A minibinder for gamma-glutamylcyclotransferase

The target is gamma-glutamylcyclotransferase from Mucilaginibacter.

Target sequence: MEITNRFLFVYGTLLQPGNEFADYLNKHCKFINKGKVNGRLYDIGEYPGAVINNAEALFIHGGIFMMDEPEVILNIIDDYEGIGEAYDHPQEYTRELVNILTVNGAENCWMYLYNLPVSTYRQIISGDYMLYLNNAAK

Starting binder sequence: SSGLSPEERRQMRSRLRRYAVELRLGLEMSSEAIAEILGSGGAISEEEKRRRIAALLAKMRRLVADYERSVAAELAR

Folding the sequences together gives this model.
Amino acid sequence: MEITNRFLFVYGTLLQPGNEFADYLNKHCKFINKGKVNGRLYDIGEYPGAVINNAEALFIHGGIFMMDEPEVILNIIDDYEGIGEAYDHPQEYTRELVNILTVNGAENCWMYLYNLPVSTYRQIISGDYMLYLNNAAK
Amino acid sequence: SSGLSPEERRQMRSRLRRYAVELRLGLEMSSEAIAEILGSGGAISEEEKRRRIAALLAKMRRLVADYERSVAAELAR
Repeated sequence: MEITNRFLFVYGTLLQPGNEFADYLNKHCKFINKGKVNGRLYDIGEYPGAVINNAEALFIHGGIFMMDEPEVILNIIDDYEGIGEAYDHPQEYTRELVNILTVNGAENCWMYLYNLPVSTYRQIISGDYMLYLNNAAK
Repeated sequence: SSGLSPEERRQMRSRLRRYAVELRLGLEMSSEAIAEILGSGGAISEEEKRRRIAALLAKMRRLVADYERSVAAELAR
């Protein structure tokens, strides 16, 4: 069965220019809109992890991209996120379809969700990883 | 300490995996660009082909150097 959903929600380091994945996404994806989803964002250790929760008042912020070849692109991102038989188990991330809120309504997007306990990690209260990195650099 | 906890080992393996995939993807994209230039025929001059390929080769060397720095950072932890 082919993957039919072309939308990807990105909230992490993949948003930064100069990252090889960001460069790849810019070549193979079209930015559609900013988006957000209810949940909490954590600093796992130089990379972020998202835990969604519809009852949560806080938001995770990111961008929605339309992938030109979703099966190819998602396989590459799965590899990057450690999803696959060859990688550690339990998996650090899962990939799920998630309803993302935009100024133009909601969109179902693929999203990478943190799948391990988060109690020891710093919560990024803003839910905005790029803002978090910019503030740390200042 | 010379020993890493299970959590520290997982985080280190996660970072190394990310570094390795970034290097692989960057090299693949550069290699594809080189192949496209070499296959372009007369669409661009030979001098321009050489200039563009030299720039892509330089980028590939930087990607390897970036990976080496990342590994060095892991050793320094």

All structures and binding outcomes here are computed predictions, not measurements.

When R10L and L25I are modeled in the binder's first helix, the complex is predicted to be more stable than the starting one. L10 merely rests against target E92, giving up arginine's salt bridge there and its contacts with target L116 and Y121. I25, like leucine, lies against the hydrophobic target residues F21, Y24 and I76. Its branching may suit that patch better, though the changes cannot be judged separately. Both enter the working design.

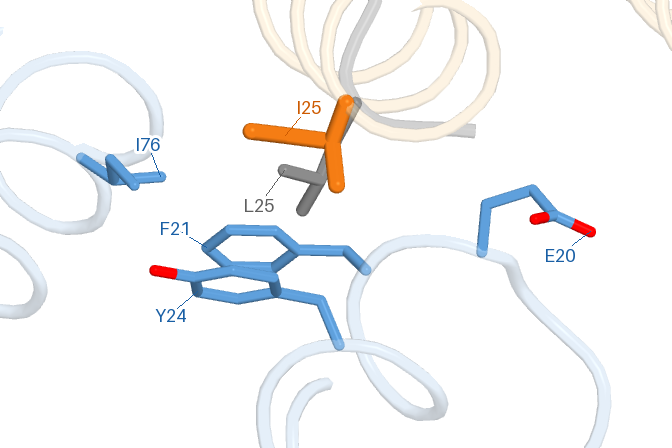
L25I, with the old side chain in gray, the new in orange, and target E20, F21, Y24 and I76 in blue. Each close-up shows one of several predicted models, with close polar atoms joined by dashes; the text goes by what most predictions agree on, which may be fewer bonds.

The Q11H, E22M and S45G variant is built from the working design, and is predicted to be the weaker binder. H11 reaches target Y121 but loses glutamine's hydrogen bond to the target's I44 backbone. M22 trades a hydrogen bond to target Y80 for broader packing, while binder R15 lets go of target G45 and Y47. Binder position 45, in a loop, has no lasting contact either way. The changes are dropped.

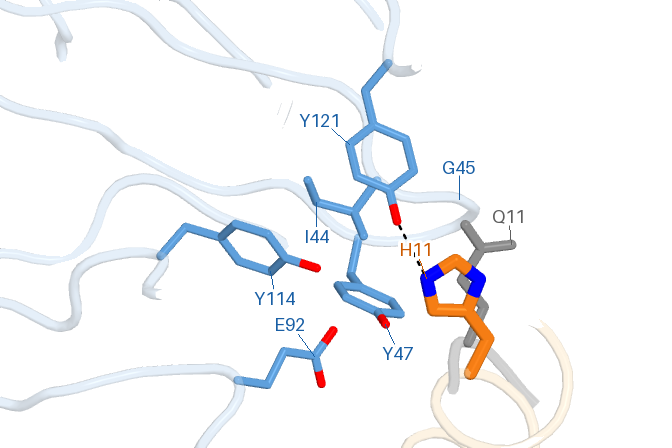
Q11H beside target I44, G45, Y47 and Y121.

Set against the working design, the E22M and E28I variant is predicted to bind about the same. Methionine spreads over target N19, E20, F21 and Y80, perhaps making up for the lost hydrogen bond to Y80. Neither side chain at binder position 28 holds on to the target. The working design stays.

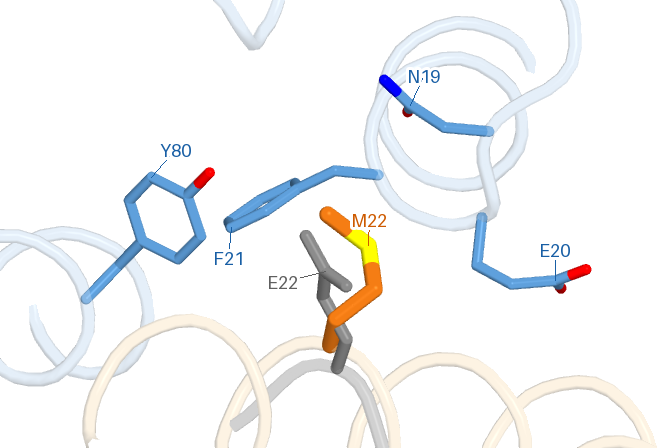
E22M beside target N19, E20, F21 and Y80.

For Q11H with E28I, the predicted verdict is an equivalent binder. This time H11 keeps the hydrogen bond to the target's I44 backbone and adds another to target Y121, but binder positions 11, 14 and 15 lose contacts with target Y47. Gains and losses appear to cancel, and neither change is kept.

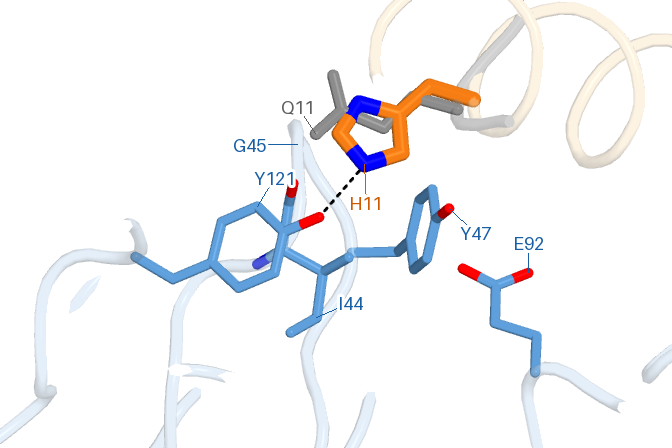
Q11H among target I44, G45, Y47, E92 and Y121.

With R15K, R18L and R24E in place, predicted binding is far weaker than for the working design. The variant cannot be placed reliably, so only the old contacts offer clues. Binder R15 bonds to the target's G45 backbone, R18 lies against target Y47 and Y80 while pairing with E81, and R24 pairs with target D79. Removing one positive charge and reversing another probably suits this acidic surface poorly. The variant is discarded.

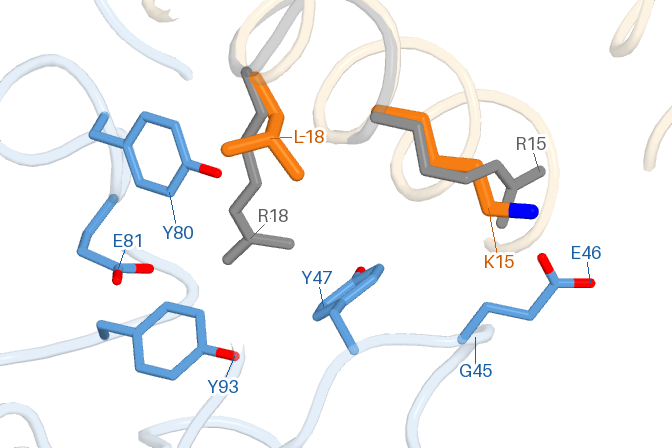
R18L and R15K laid onto the earlier pose, with target G45, Y47, Y80 and E81.

What happens to predicted binding with S14E and R18K is that it falls steeply, leaving no trustworthy bound arrangement. The small S14 hydrogen bonds to target Y47 and E92, and glutamate would bring bulk and like charge beside E92. Lysine keeps the charge of R18 but lacks its flat guanidinium group. Either change could be responsible, and neither is retained.

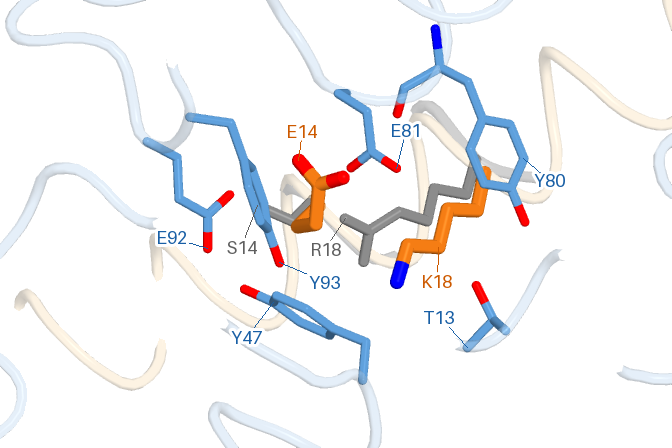
R18K and S14E laid onto the earlier pose, with target Y47, Y80, E81 and E92.

When E7T, R18T and R24Y are modeled, the complex is predicted to be greatly destabilized, and its geometry is uncertain. Binder E7 only grazes target Y121, so the likelier cause is the loss of the arginines that pair with target E81 and D79. The working design stands.

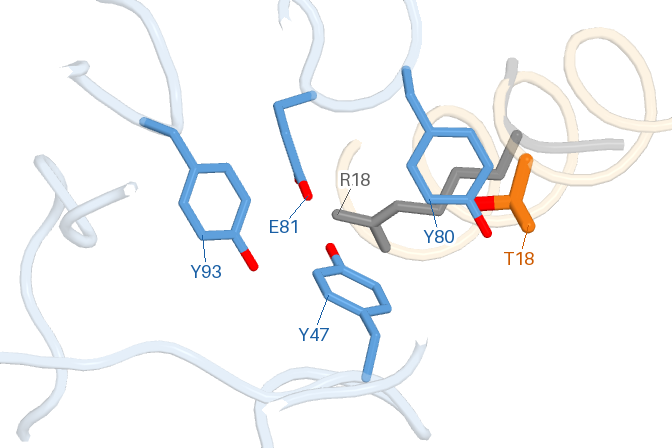
R18T laid onto the earlier pose, with target Y47, Y80, E81 and Y93.

The V21K, R24M and G26Q variant, built from the working design, is predicted to be much the weaker binder. It finds no dependable position, even with R18 intact. Binder V21 fits against target F21, D79 and Y80, where a long, charged lysine may lack room. Methionine cannot keep the salt bridge to target D79, and glutamine adds bulk near target E20. All are set aside.

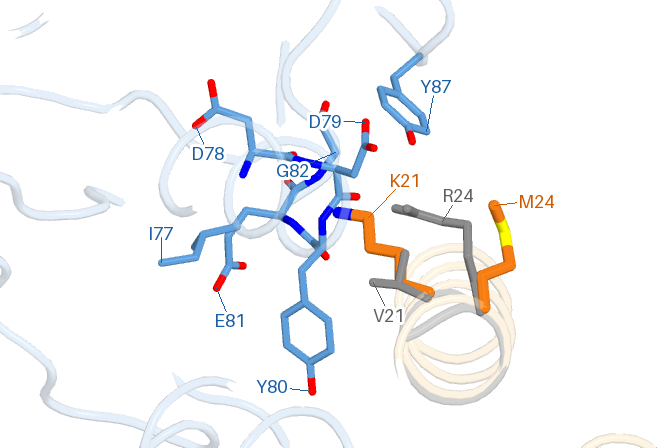
V21K and R24M laid onto the earlier pose, with target D79, Y80, E81 and Y87.

Compared with the working design, the L10H and R15A variant is expected to bind more weakly. H10 leaves target E92 and only brushes target D88. Alanine loses arginine's hold on target G45 and Y47, and binder Q11 also slips from target I44 and G45. A looser grip on this target loop may explain the result, and the changes are not kept.

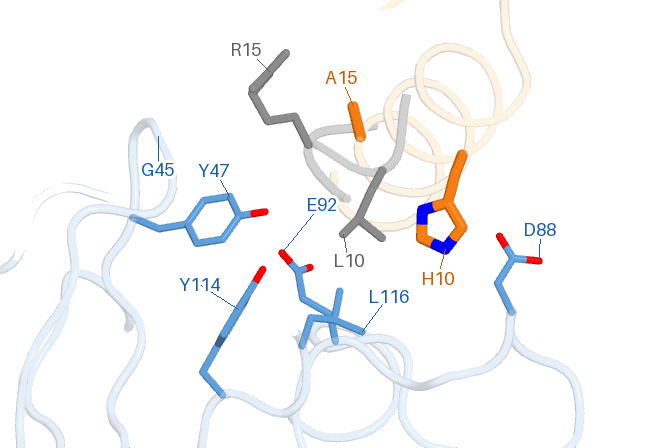
L10H and R15A with target G45, Y47, D88 and E92.

For L10R, E22M and E28I together, the predicted verdict is an improved binder. The restored R10 lies against target D88, M22 covers target F21 and Y80, and I28 lightly meets target Y24 and I76. Nearby, binder M29 gains target D23 and K27, and binder E32 hydrogen bonds to target H28. Since E22M and E28I were neutral as a pair, L10R appears to make the difference in this setting, perhaps by returning positive charge beside an acidic loop. All three join the working design.

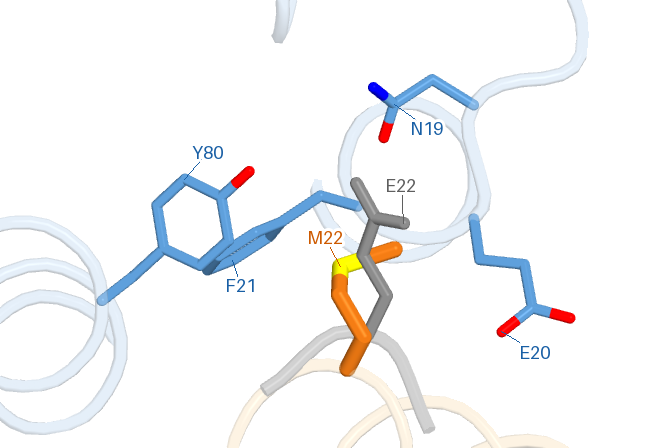
E22M with target N19, E20, F21 and Y80.

With Q11H, M12R and R15L in place, predicted binding is stronger than for the updated working design, in which none of these positions holds a lasting contact. H11 now hydrogen bonds to the target backbone at I44 and G45 and leans on Y47, while L15 lies against target E46 and Y47. R12 stays clear of the target. Binder S14 also regains hydrogen bonds to target Y47 and E92, and binder R17 its salt bridge to E92. Histidine brought no gain earlier, so it may need these new neighbors. The whole set is carried forward.

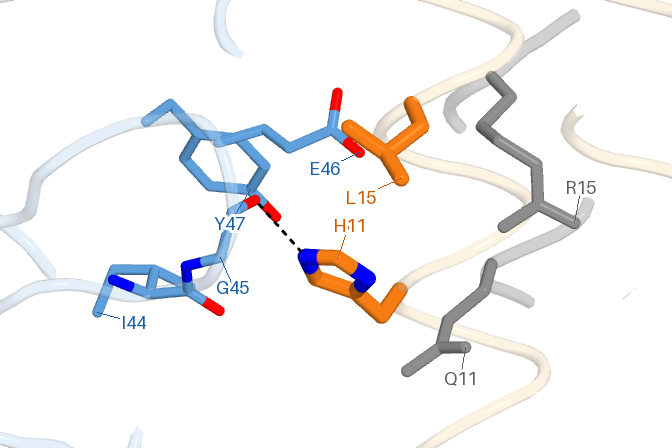
Q11H and R15L beside target I44, G45, E46 and Y47.

With E7Y and L63Y, predicted binding goes down. Y7 keeps the hydrogen bond to target Y121 and adds packing, while Y63, on the second helix, meets target E20 as leucine does. Elsewhere, binder H11 loses its bond to the target's I44 backbone, and binder K59 its salt bridge to target E20. The larger rings may disturb their neighbors, and neither is adopted.

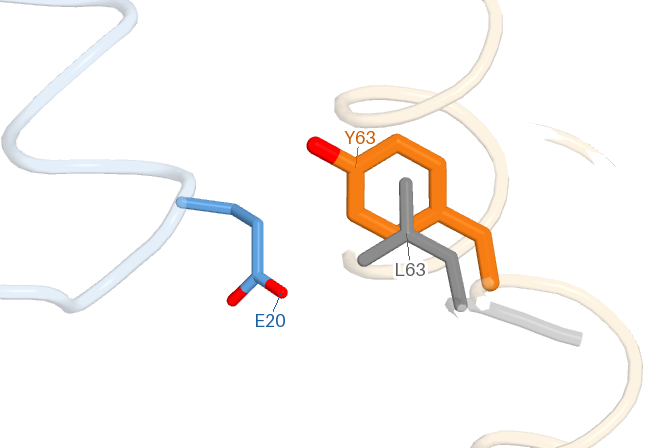
L63Y beside target E20.

When R10L, R18F and M22A are modeled, the complex is predicted to be strongly destabilized. F18 still touches target Y80 but loses target Y47 and the salt bridges to E81 and E92. A22 reaches only target E20, and L10 gives up arginine's faint contacts. A ring seems a poor substitute for R18, although the lost methionine packing may share the blame. The working design is unchanged.

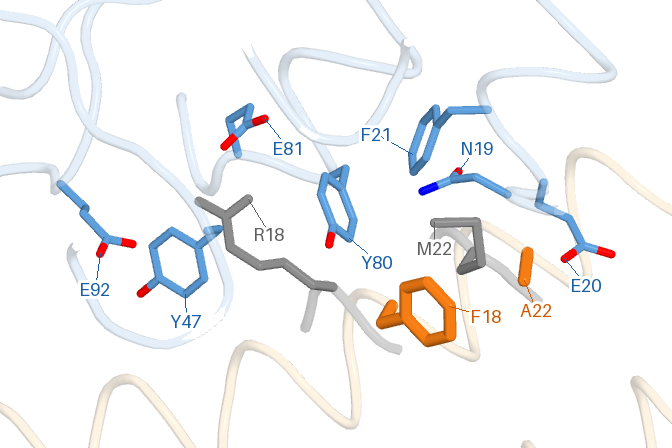
R18F and M22A with target E20, F21, Y47, Y80, E81 and E92.

Built from the working design, the R18W, R24L and I28M variant is predicted to be by far the weaker binder, with no reliable placement. Binder I28 only skims target I76, so the loss more plausibly comes from hydrophobic side chains replacing the arginines paired with target E81, E92 and D79. The changes are dropped.

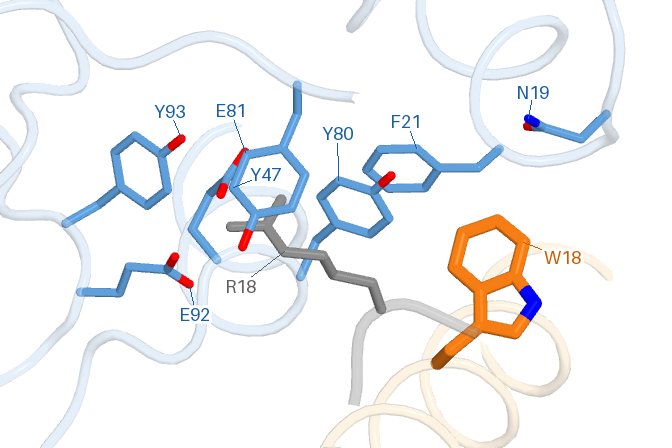
R18W among target Y47, Y80, E81 and E92.

Against the working design, the Y19E, M29F and K59M variant is predicted to bind less tightly. E19 loses tyrosine's hydrogen bond to target E46, whose charge may repel it. M59 touches target E20 but cannot form lysine's salt bridge. F29 adds contact with target K27, while binder E32 loses its salt bridge to that residue. The added packing apparently does not repay the lost polar contacts, and the variant is set aside.

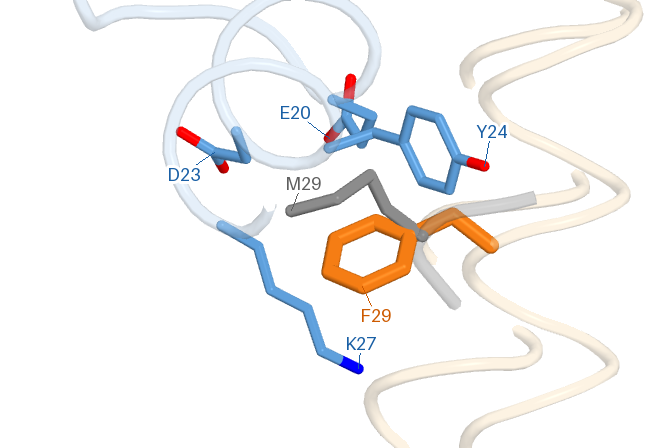
M29F beside target E20, D23, Y24 and K27.

With R17M, R18W and I25F, predicted binding drops sharply, and no credible bound structure emerges. Binder R17 hydrogen bonds to the target backbone at D79 and Y80 and pairs with target E92, roles that methionine cannot fill. Tryptophan removes the salt bridges of R18, and phenylalanine may crowd the patch around target F21 and Y24. None is kept.

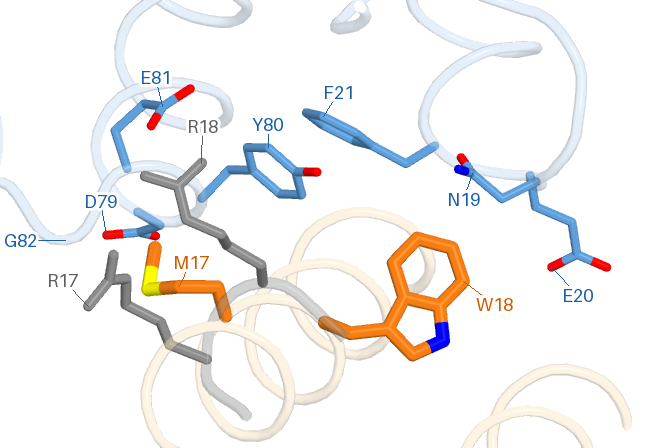
R17M and R18W with target F21, D79, Y80, E81 and G82.

The best design overall carries Q11H, M12R, R15L, E22M, L25I and E28I, with position 10 back to arginine. It is predicted to bind far better than the starting design, and its interface is modeled with confidence.

Final binder sequence: SSGLSPEERRHRRSLLRRYAVMLRIGLIMSSEAIAEILGSGGAISEEEKRRRIAALLAKMRRLVADYERSVAAELAR

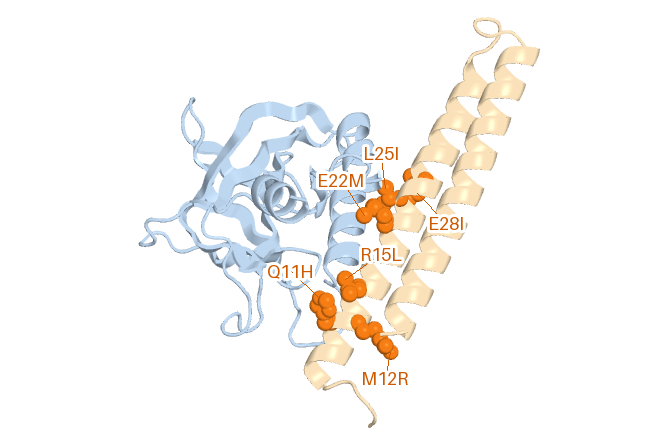
The final complex, with the target in pale blue, the binder in pale orange, and side chains that differ from the start as orange spheres.

The predictions favor a helix that presents arginines to the target's acidic center: binder R17 toward target E92 and the nearby backbone, R18 toward target E81 and E92 alongside Y47 and Y80, and R24 toward target D79. Every variant replacing any of these fares far worse, although none is replaced alone. Among them, a small hydrogen bonding S14 and a compact V21 appear worth keeping.

On one flank, the predictions favor binder H11 with L15 against the target loop from I44 to Y47, and arginine at binder position 10. On the other, they favor aliphatic packing by binder M22, I25 and M29 around target F21, Y24, I76 and Y80, though glutamate also serves at position 22. At the rim, they favor polar partners: binder Y19 for target E46, E32 for target K27, and K59 for target E20. They disfavor combinations that strip the central arginines, put acidic side chains beside the target's own, or add aromatic bulk at the expense of hydrogen bonds and salt bridges.